The target was a bacterial cyclic nucleotide-binding domain-containing protein, or possibly one domain of it. Its site combined a helical stretch with neighboring strands and loops, and held both hydrophobic side chains and several glutamates.

Target sequence: MNHNSKATDDNYPGRAQKPQQVQGKALSIMNEQYAEIIKEFPLFRGFTLHGAKLLLECGEVKEYSPGEVVLNEGDSPTFVLLVLTGEMQVFIERQGRDLVLTDASPGTILGELAVLCGMPRSASVRALEGSAVLQWSATDFRDLLLRDVFLSERIFRESLRTLIEKERSLIDSLSRAQAGRNPGG

Starting nanobody (VHH) sequence: EVQLVESGGGLVQPGGSLRLSCAASGFNFGIHVIAWFRQAPGKEREGVSGILVIIGRTYYADSVKGRFTISSDNAKNTVYLQMNSLRPEDTAVYYCARGKTGSLRPLRPENFDYWGKGTLVTVSS

Residues were numbered sequentially along each chain, not by an antibody scheme. Each candidate was made from the best design so far, called the parent. All structures and all gains or losses in binding were computed predictions, and none was checked by experiment. The starting nanobody could not be placed reliably on the target.

With Gly102Phe in CDR3, predicted affinity rose sharply. The nanobody now took up a defined pose, with the new ring resting against target Ile37, Glu40, Phe41, Thr85 and Pro106 and the residue's backbone hydrogen-bonded to that of target Gly86. A large aromatic group probably supplied an anchor between the helix and the adjoining loops that glycine could not. This candidate became the parent.

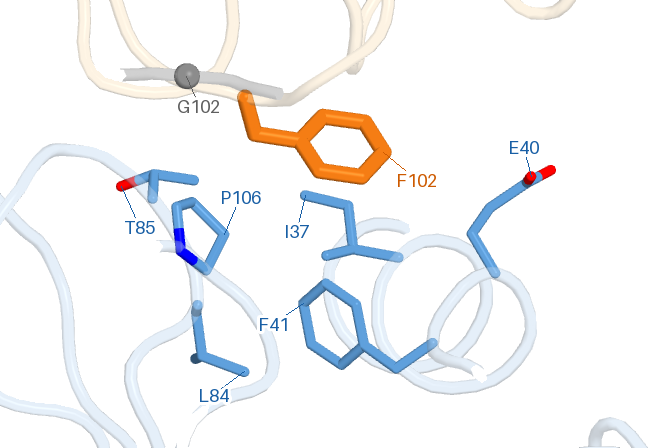
Gly102Phe is shown with the old residue in gray, the new side chain in orange and target residues, including Ile37, Phe41 and Pro106, in blue. Throughout, dashed lines are the polar contacts of just the one model drawn; the text counts only contacts that most of the models share.

Phe102Leu was far inferior by the score. The ring's contacts around target Ile37 and Phe41 gave way to a complex with no dependable arrangement. Leucine is also hydrophobic, so the patch seemed to need the size or flat face of phenylalanine as well. The parent kept Phe102.

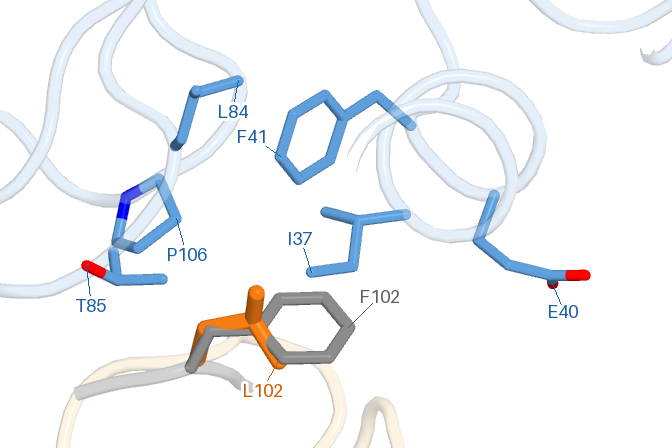
Phe102Leu is shown among target Ile37, Glu40, Phe41, Thr85 and Pro106.

The CDR2 substitution Thr58Met left predicted affinity about level. Threonine had only grazed target Asp10 and Asn11, and methionine found no lasting partner, although the pose moved. Those light contacts apparently counted for little, and the substitution was not kept.

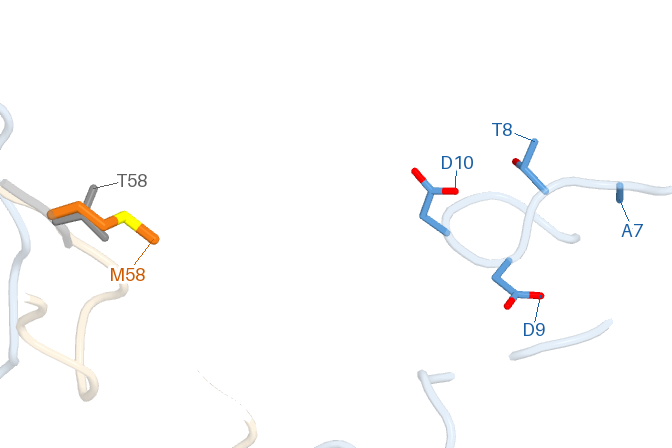
Thr58Met appears near target Ala7, Thr8, Asp9 and Asp10.

Predicted affinity fell steeply with Ile54Val/Ser103Arg. In the parent, Ile54 of CDR2 lay against target Gln33, Tyr34 and Ile37, while Ser103 of CDR3 hydrogen-bonded to target Glu87, Glu129 and the Gly86 backbone. The candidate had no reliable pose and was dropped. Either thinner packing on the helix or the replacement of a compact hydrogen-bonding residue could have been responsible.

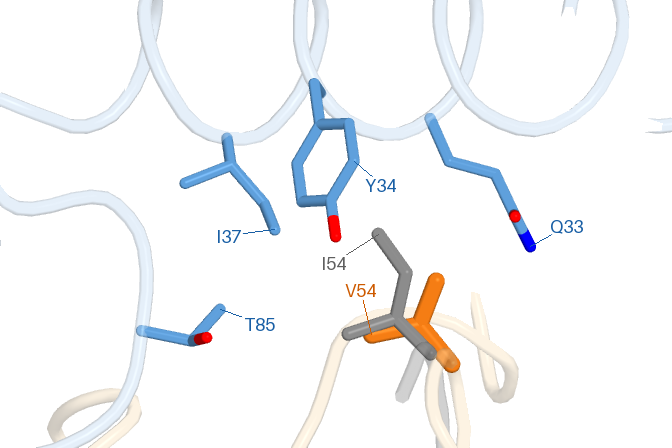
Ile54Val is overlaid on the parent's pose beside target Gln33, Tyr34 and Ile37.

Ile55Val/Leu104Lys proved much inferior to the parent by the score. Ile55 in CDR2 had made glancing contacts with target residues including Tyr34, Glu63 and Ser131, and Leu104 in CDR3 had bonded through its backbone to target Glu129. After the change the nanobody's placement was uncertain. The effects of the shorter side chain and the added charge could not be separated, and neither was retained.

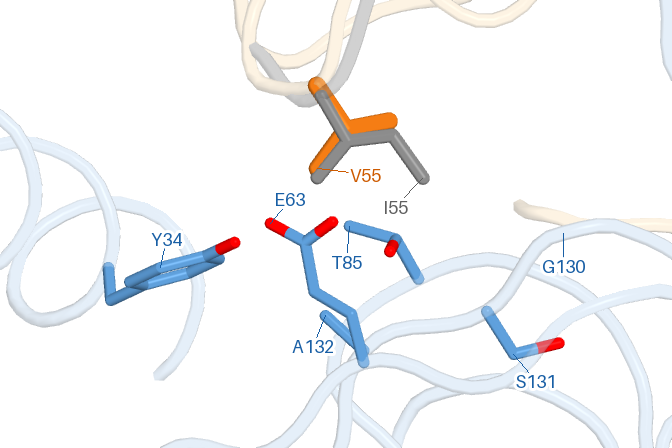
Ile55Val is superimposed on the parent's pose near target Tyr34, Glu63 and Ser131.

Gly30Ser, in CDR1, was roughly equal to the parent by the score. A faint contact with target Gln33 became a hydrogen bond, and the pose shifted. Such a bond may do little more than replace one with water, which would account for the lack of gain. Gly30 stayed.

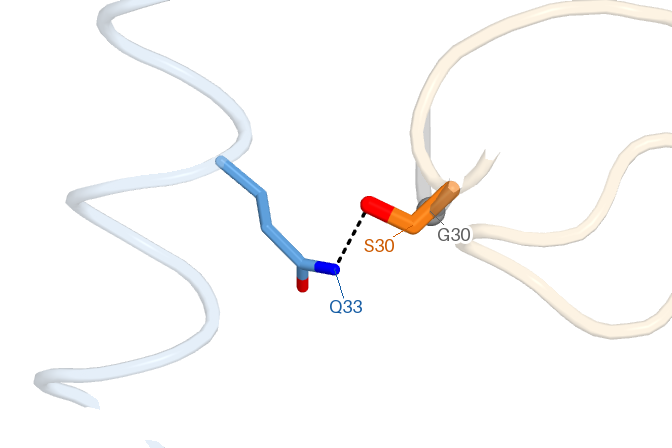
Gly30Ser is shown next to target Gln33.

Ser103Asp brought a large fall in predicted affinity. Serine had nestled against target Gly86 and hydrogen-bonded to Glu87 and Glu129, whereas the aspartate candidate could not be positioned with confidence. A negative charge beside these glutamates was probably repelled, and the parent was unchanged.

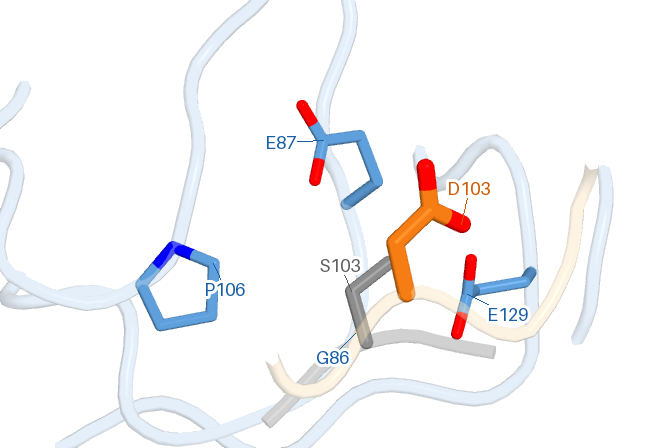
Ser103Asp is laid onto the parent's pose with target Gly86, Glu87 and Glu129.

Predicted affinity rose with Arg57Thr in CDR2. Both residues lay against target Gly130, but the pose adjusted, and binder Ile31 lost its contact with target Glu36. The contacts did not readily explain the gain, though a short, less flexible side chain may have been easier to seat against this loop. The candidate became the parent, carrying Thr57 along with Phe102.

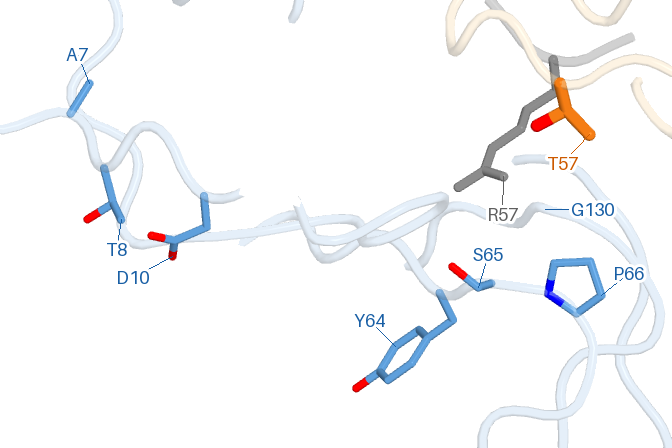
Arg57Thr is shown with target residues including Asp10, Tyr64, Pro66 and Gly130.

Thr58Met, tried on this new parent, made no appreciable difference to predicted affinity. Neither threonine nor methionine held a consistent contact with the target, suggesting that this CDR2 position lay outside the working interface. Threonine was retained.

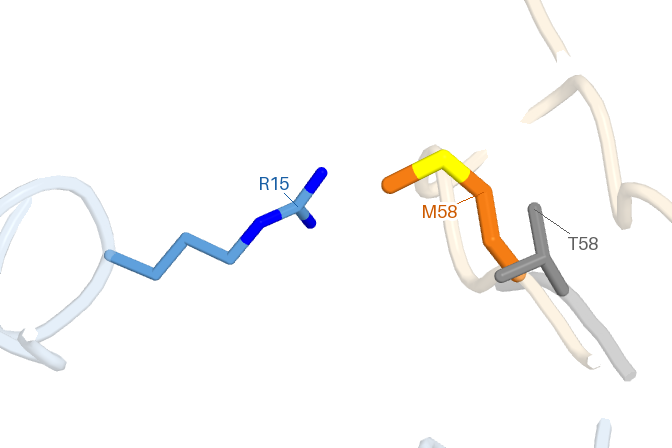
Thr58Met appears with target Arg15.

By the score, Leu104Asp was far inferior and was discarded. The parent's backbone hydrogen bond from this position to target Glu129 could no longer be assigned, because no trustworthy pose emerged. That bond did not itself explain a preference among side chains. Leucine may have supported the shape of CDR3, with charge repulsion from the glutamate a possible further cost for aspartate.

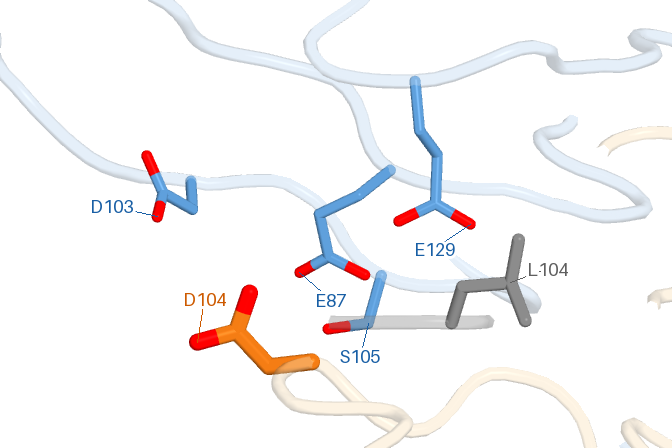
Leu104Asp is overlaid on the parent's pose near target Glu87, Asp103, Ser105 and Glu129.

With Phe102Val, predicted affinity fell a long way. Valine kept the backbone bond to target Gly86 and still met Ile37, Thr85 and Pro106, but it no longer reached Glu40 or Phe41. Together with the leucine result, this suggested that the side chain had to fill the whole patch. Phe102 remained in the parent.

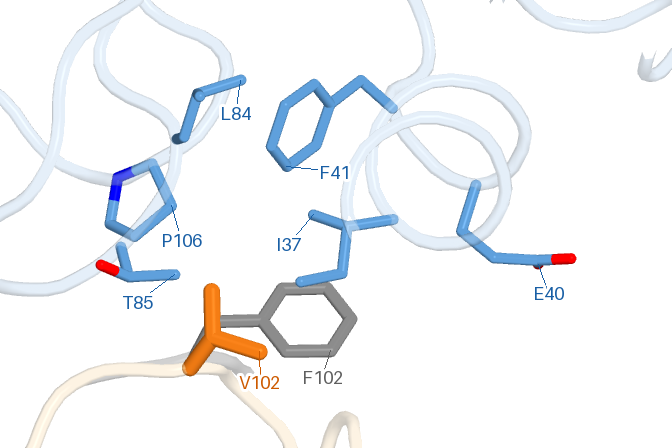
Phe102Val is shown against target Ile37, Glu40, Phe41, Thr85 and Pro106.

The Leu104Phe candidate was greatly inferior by the score. Where leucine had made its main-chain bond to target Glu129, phenylalanine left the complex without a settled geometry. Since an uncharged ring fared as poorly as aspartate, leucine's particular shape seemed to matter more than hydrophobicity alone, although the contacts did not show why. Leucine was kept.

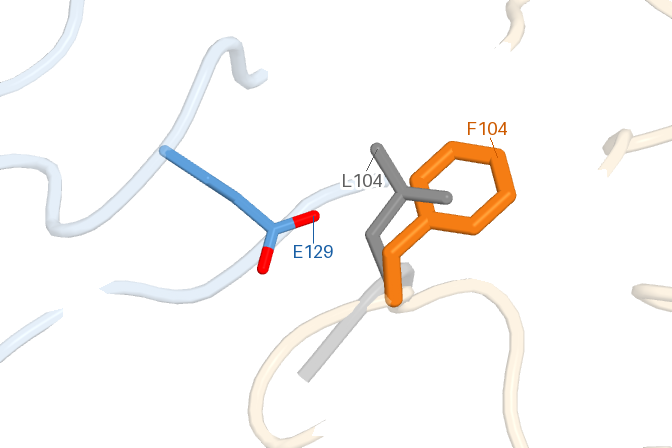
Leu104Phe is shown beside target Glu129.

Ser103Arg on its own left predicted affinity essentially unchanged. Arginine stayed against target Gly86 and Pro106 and traded serine's hydrogen bonds for packing and a salt bridge with Glu87, while binder Arg105 lost contact with target Leu128. The gains and losses plausibly cancelled, and serine stayed. This pointed toward Ile54Val as the cause of the earlier Ile54Val/Ser103Arg result, but did not prove it, because the parent had since changed.

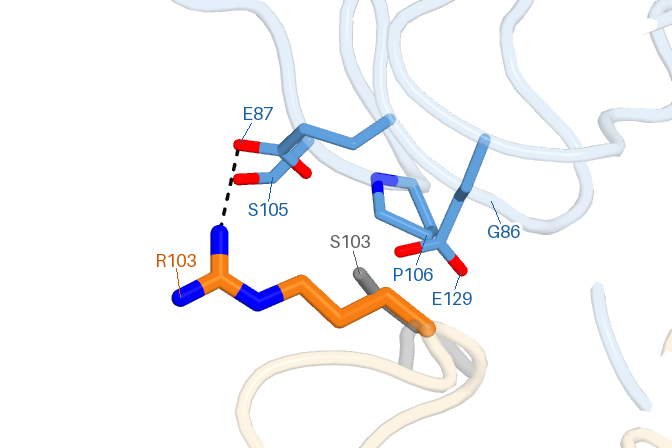
Ser103Arg appears among target Gly86, Glu87, Pro106 and Glu129.

Val53Pro/Leu107Phe was superior to the parent by the score. Neither position 53 in CDR2 nor position 107 in CDR3 made a persistent target contact before or after, so direct interactions did not account for the gain. Proline might have stiffened CDR2, or phenylalanine might have improved packing within the nanobody, but neither was tested alone. Both were carried into the new parent.

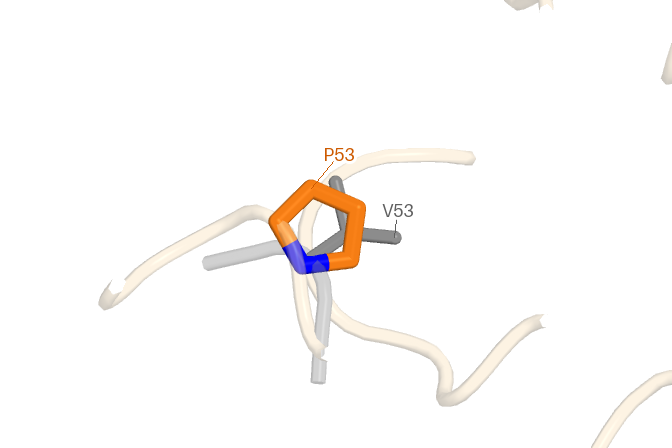
Val53Pro is shown with no target residue near enough to be drawn.

Predicted affinity fell heavily with Ser103Val. Serine had fitted against target Gly86 and Pro106 while bonding to Glu87 and Glu129, and the valine candidate had no well-defined pose. Unlike serine or arginine, valine has no side-chain hydrogen-bond donor to offer the glutamates, which probably made it a poor match. It was not adopted.

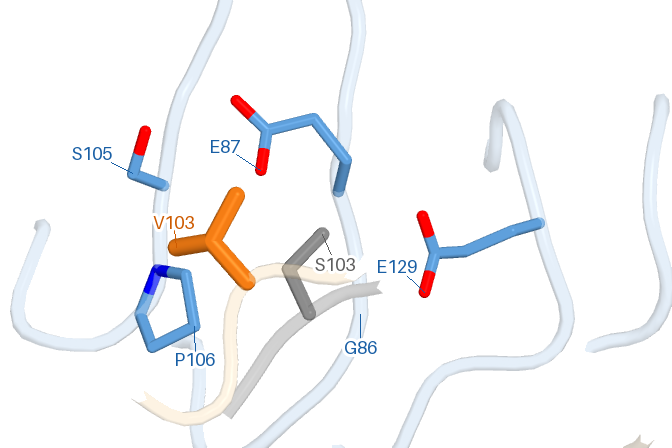
Ser103Val is superimposed on the parent's pose with target Gly86, Glu87, Pro106 and Glu129.

The reversion Phe102Gly was far inferior by the score. The backbone bond to target Gly86 survived, and binder Leu104 gained packing against target Glu129, but all of the ring's contacts disappeared. The substitutions acquired in the meantime evidently could not stand in for the aromatic anchor, so Phe102 was kept.

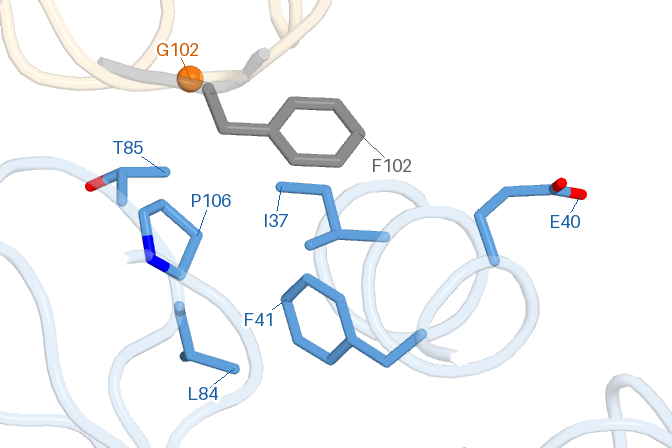
Phe102Gly is shown with target Ile37, Glu40, Phe41, Thr85 and Pro106.

For Leu52Ile/Leu104Asn, predicted affinity fell sharply. Leu52 of CDR2 had rested on target Thr85 and the Leu104 backbone had bonded to target Glu129, but the candidate could not be placed reliably. The other results at position 104 made asparagine a plausible cause, although altered branching at position 52 could also have contributed. The parent stood.

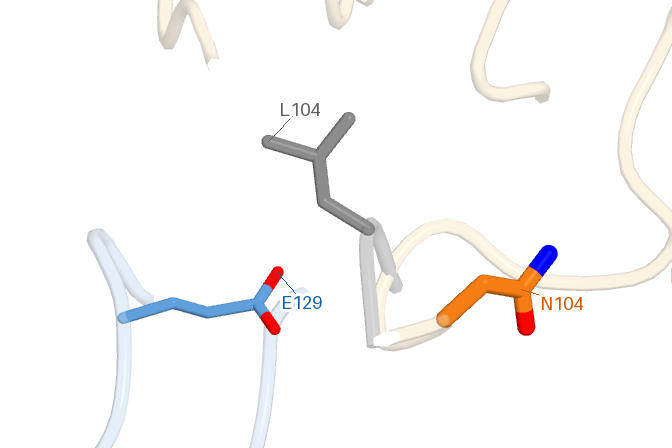
Leu104Asn is laid onto the parent's pose beside target Glu129.

The best design overall carried Val53Pro/Arg57Thr/Gly102Phe/Leu107Phe. It was far superior to the starting nanobody by the score, and its interface was modelled with confidence.

Final sequence: EVQLVESGGGLVQPGGSLRLSCAASGFNFGIHVIAWFRQAPGKEREGVSGILPIIGTTYYADSVKGRFTISSDNAKNTVYLQMNSLRPEDTAVYYCARGKTFSLRPFRPENFDYWGKGTLVTVSS

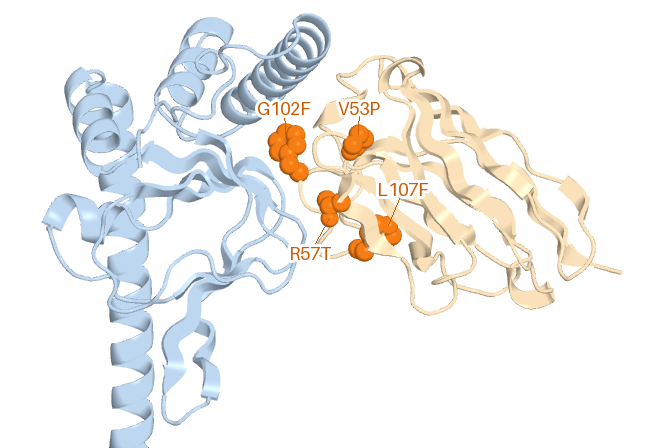
The whole final complex is shown with the target in pale blue, the binder in pale orange and the side chains that differ from the start as orange spheres.

Against this target, the predictions favored an interface built on binder positions 102 to 105. Position 102 called for phenylalanine, whose ring spanned target Ile37, Glu40, Phe41, Thr85 and Pro106. Position 103 suited a hydrogen-bond donor facing the target's glutamates, with serine and arginine about equal. Leucine was preferred at 104, and both it and Arg105 held target Glu129 through backbone hydrogen bonds.

Around that core, the favored design set aliphatic side chains on the helix and strands: binder Ile31 on target Gln33 and Ile37, Ile54 on target Gln33 and Tyr34, Leu52 on target Thr85, and Ile55 on target Glu63 and Ser131. Binder Asn28 added a hydrogen bond to target Glu36, though none of these supporting positions was varied alone. The predictions also preferred threonine to arginine at binder position 57 and favored Pro53 with Phe107 as a pair, while Gly30Ser and Thr58Met offered nothing. They argued against a smaller, nonaromatic residue at 102, aspartate or valine at 103, and replacing the leucine at 104.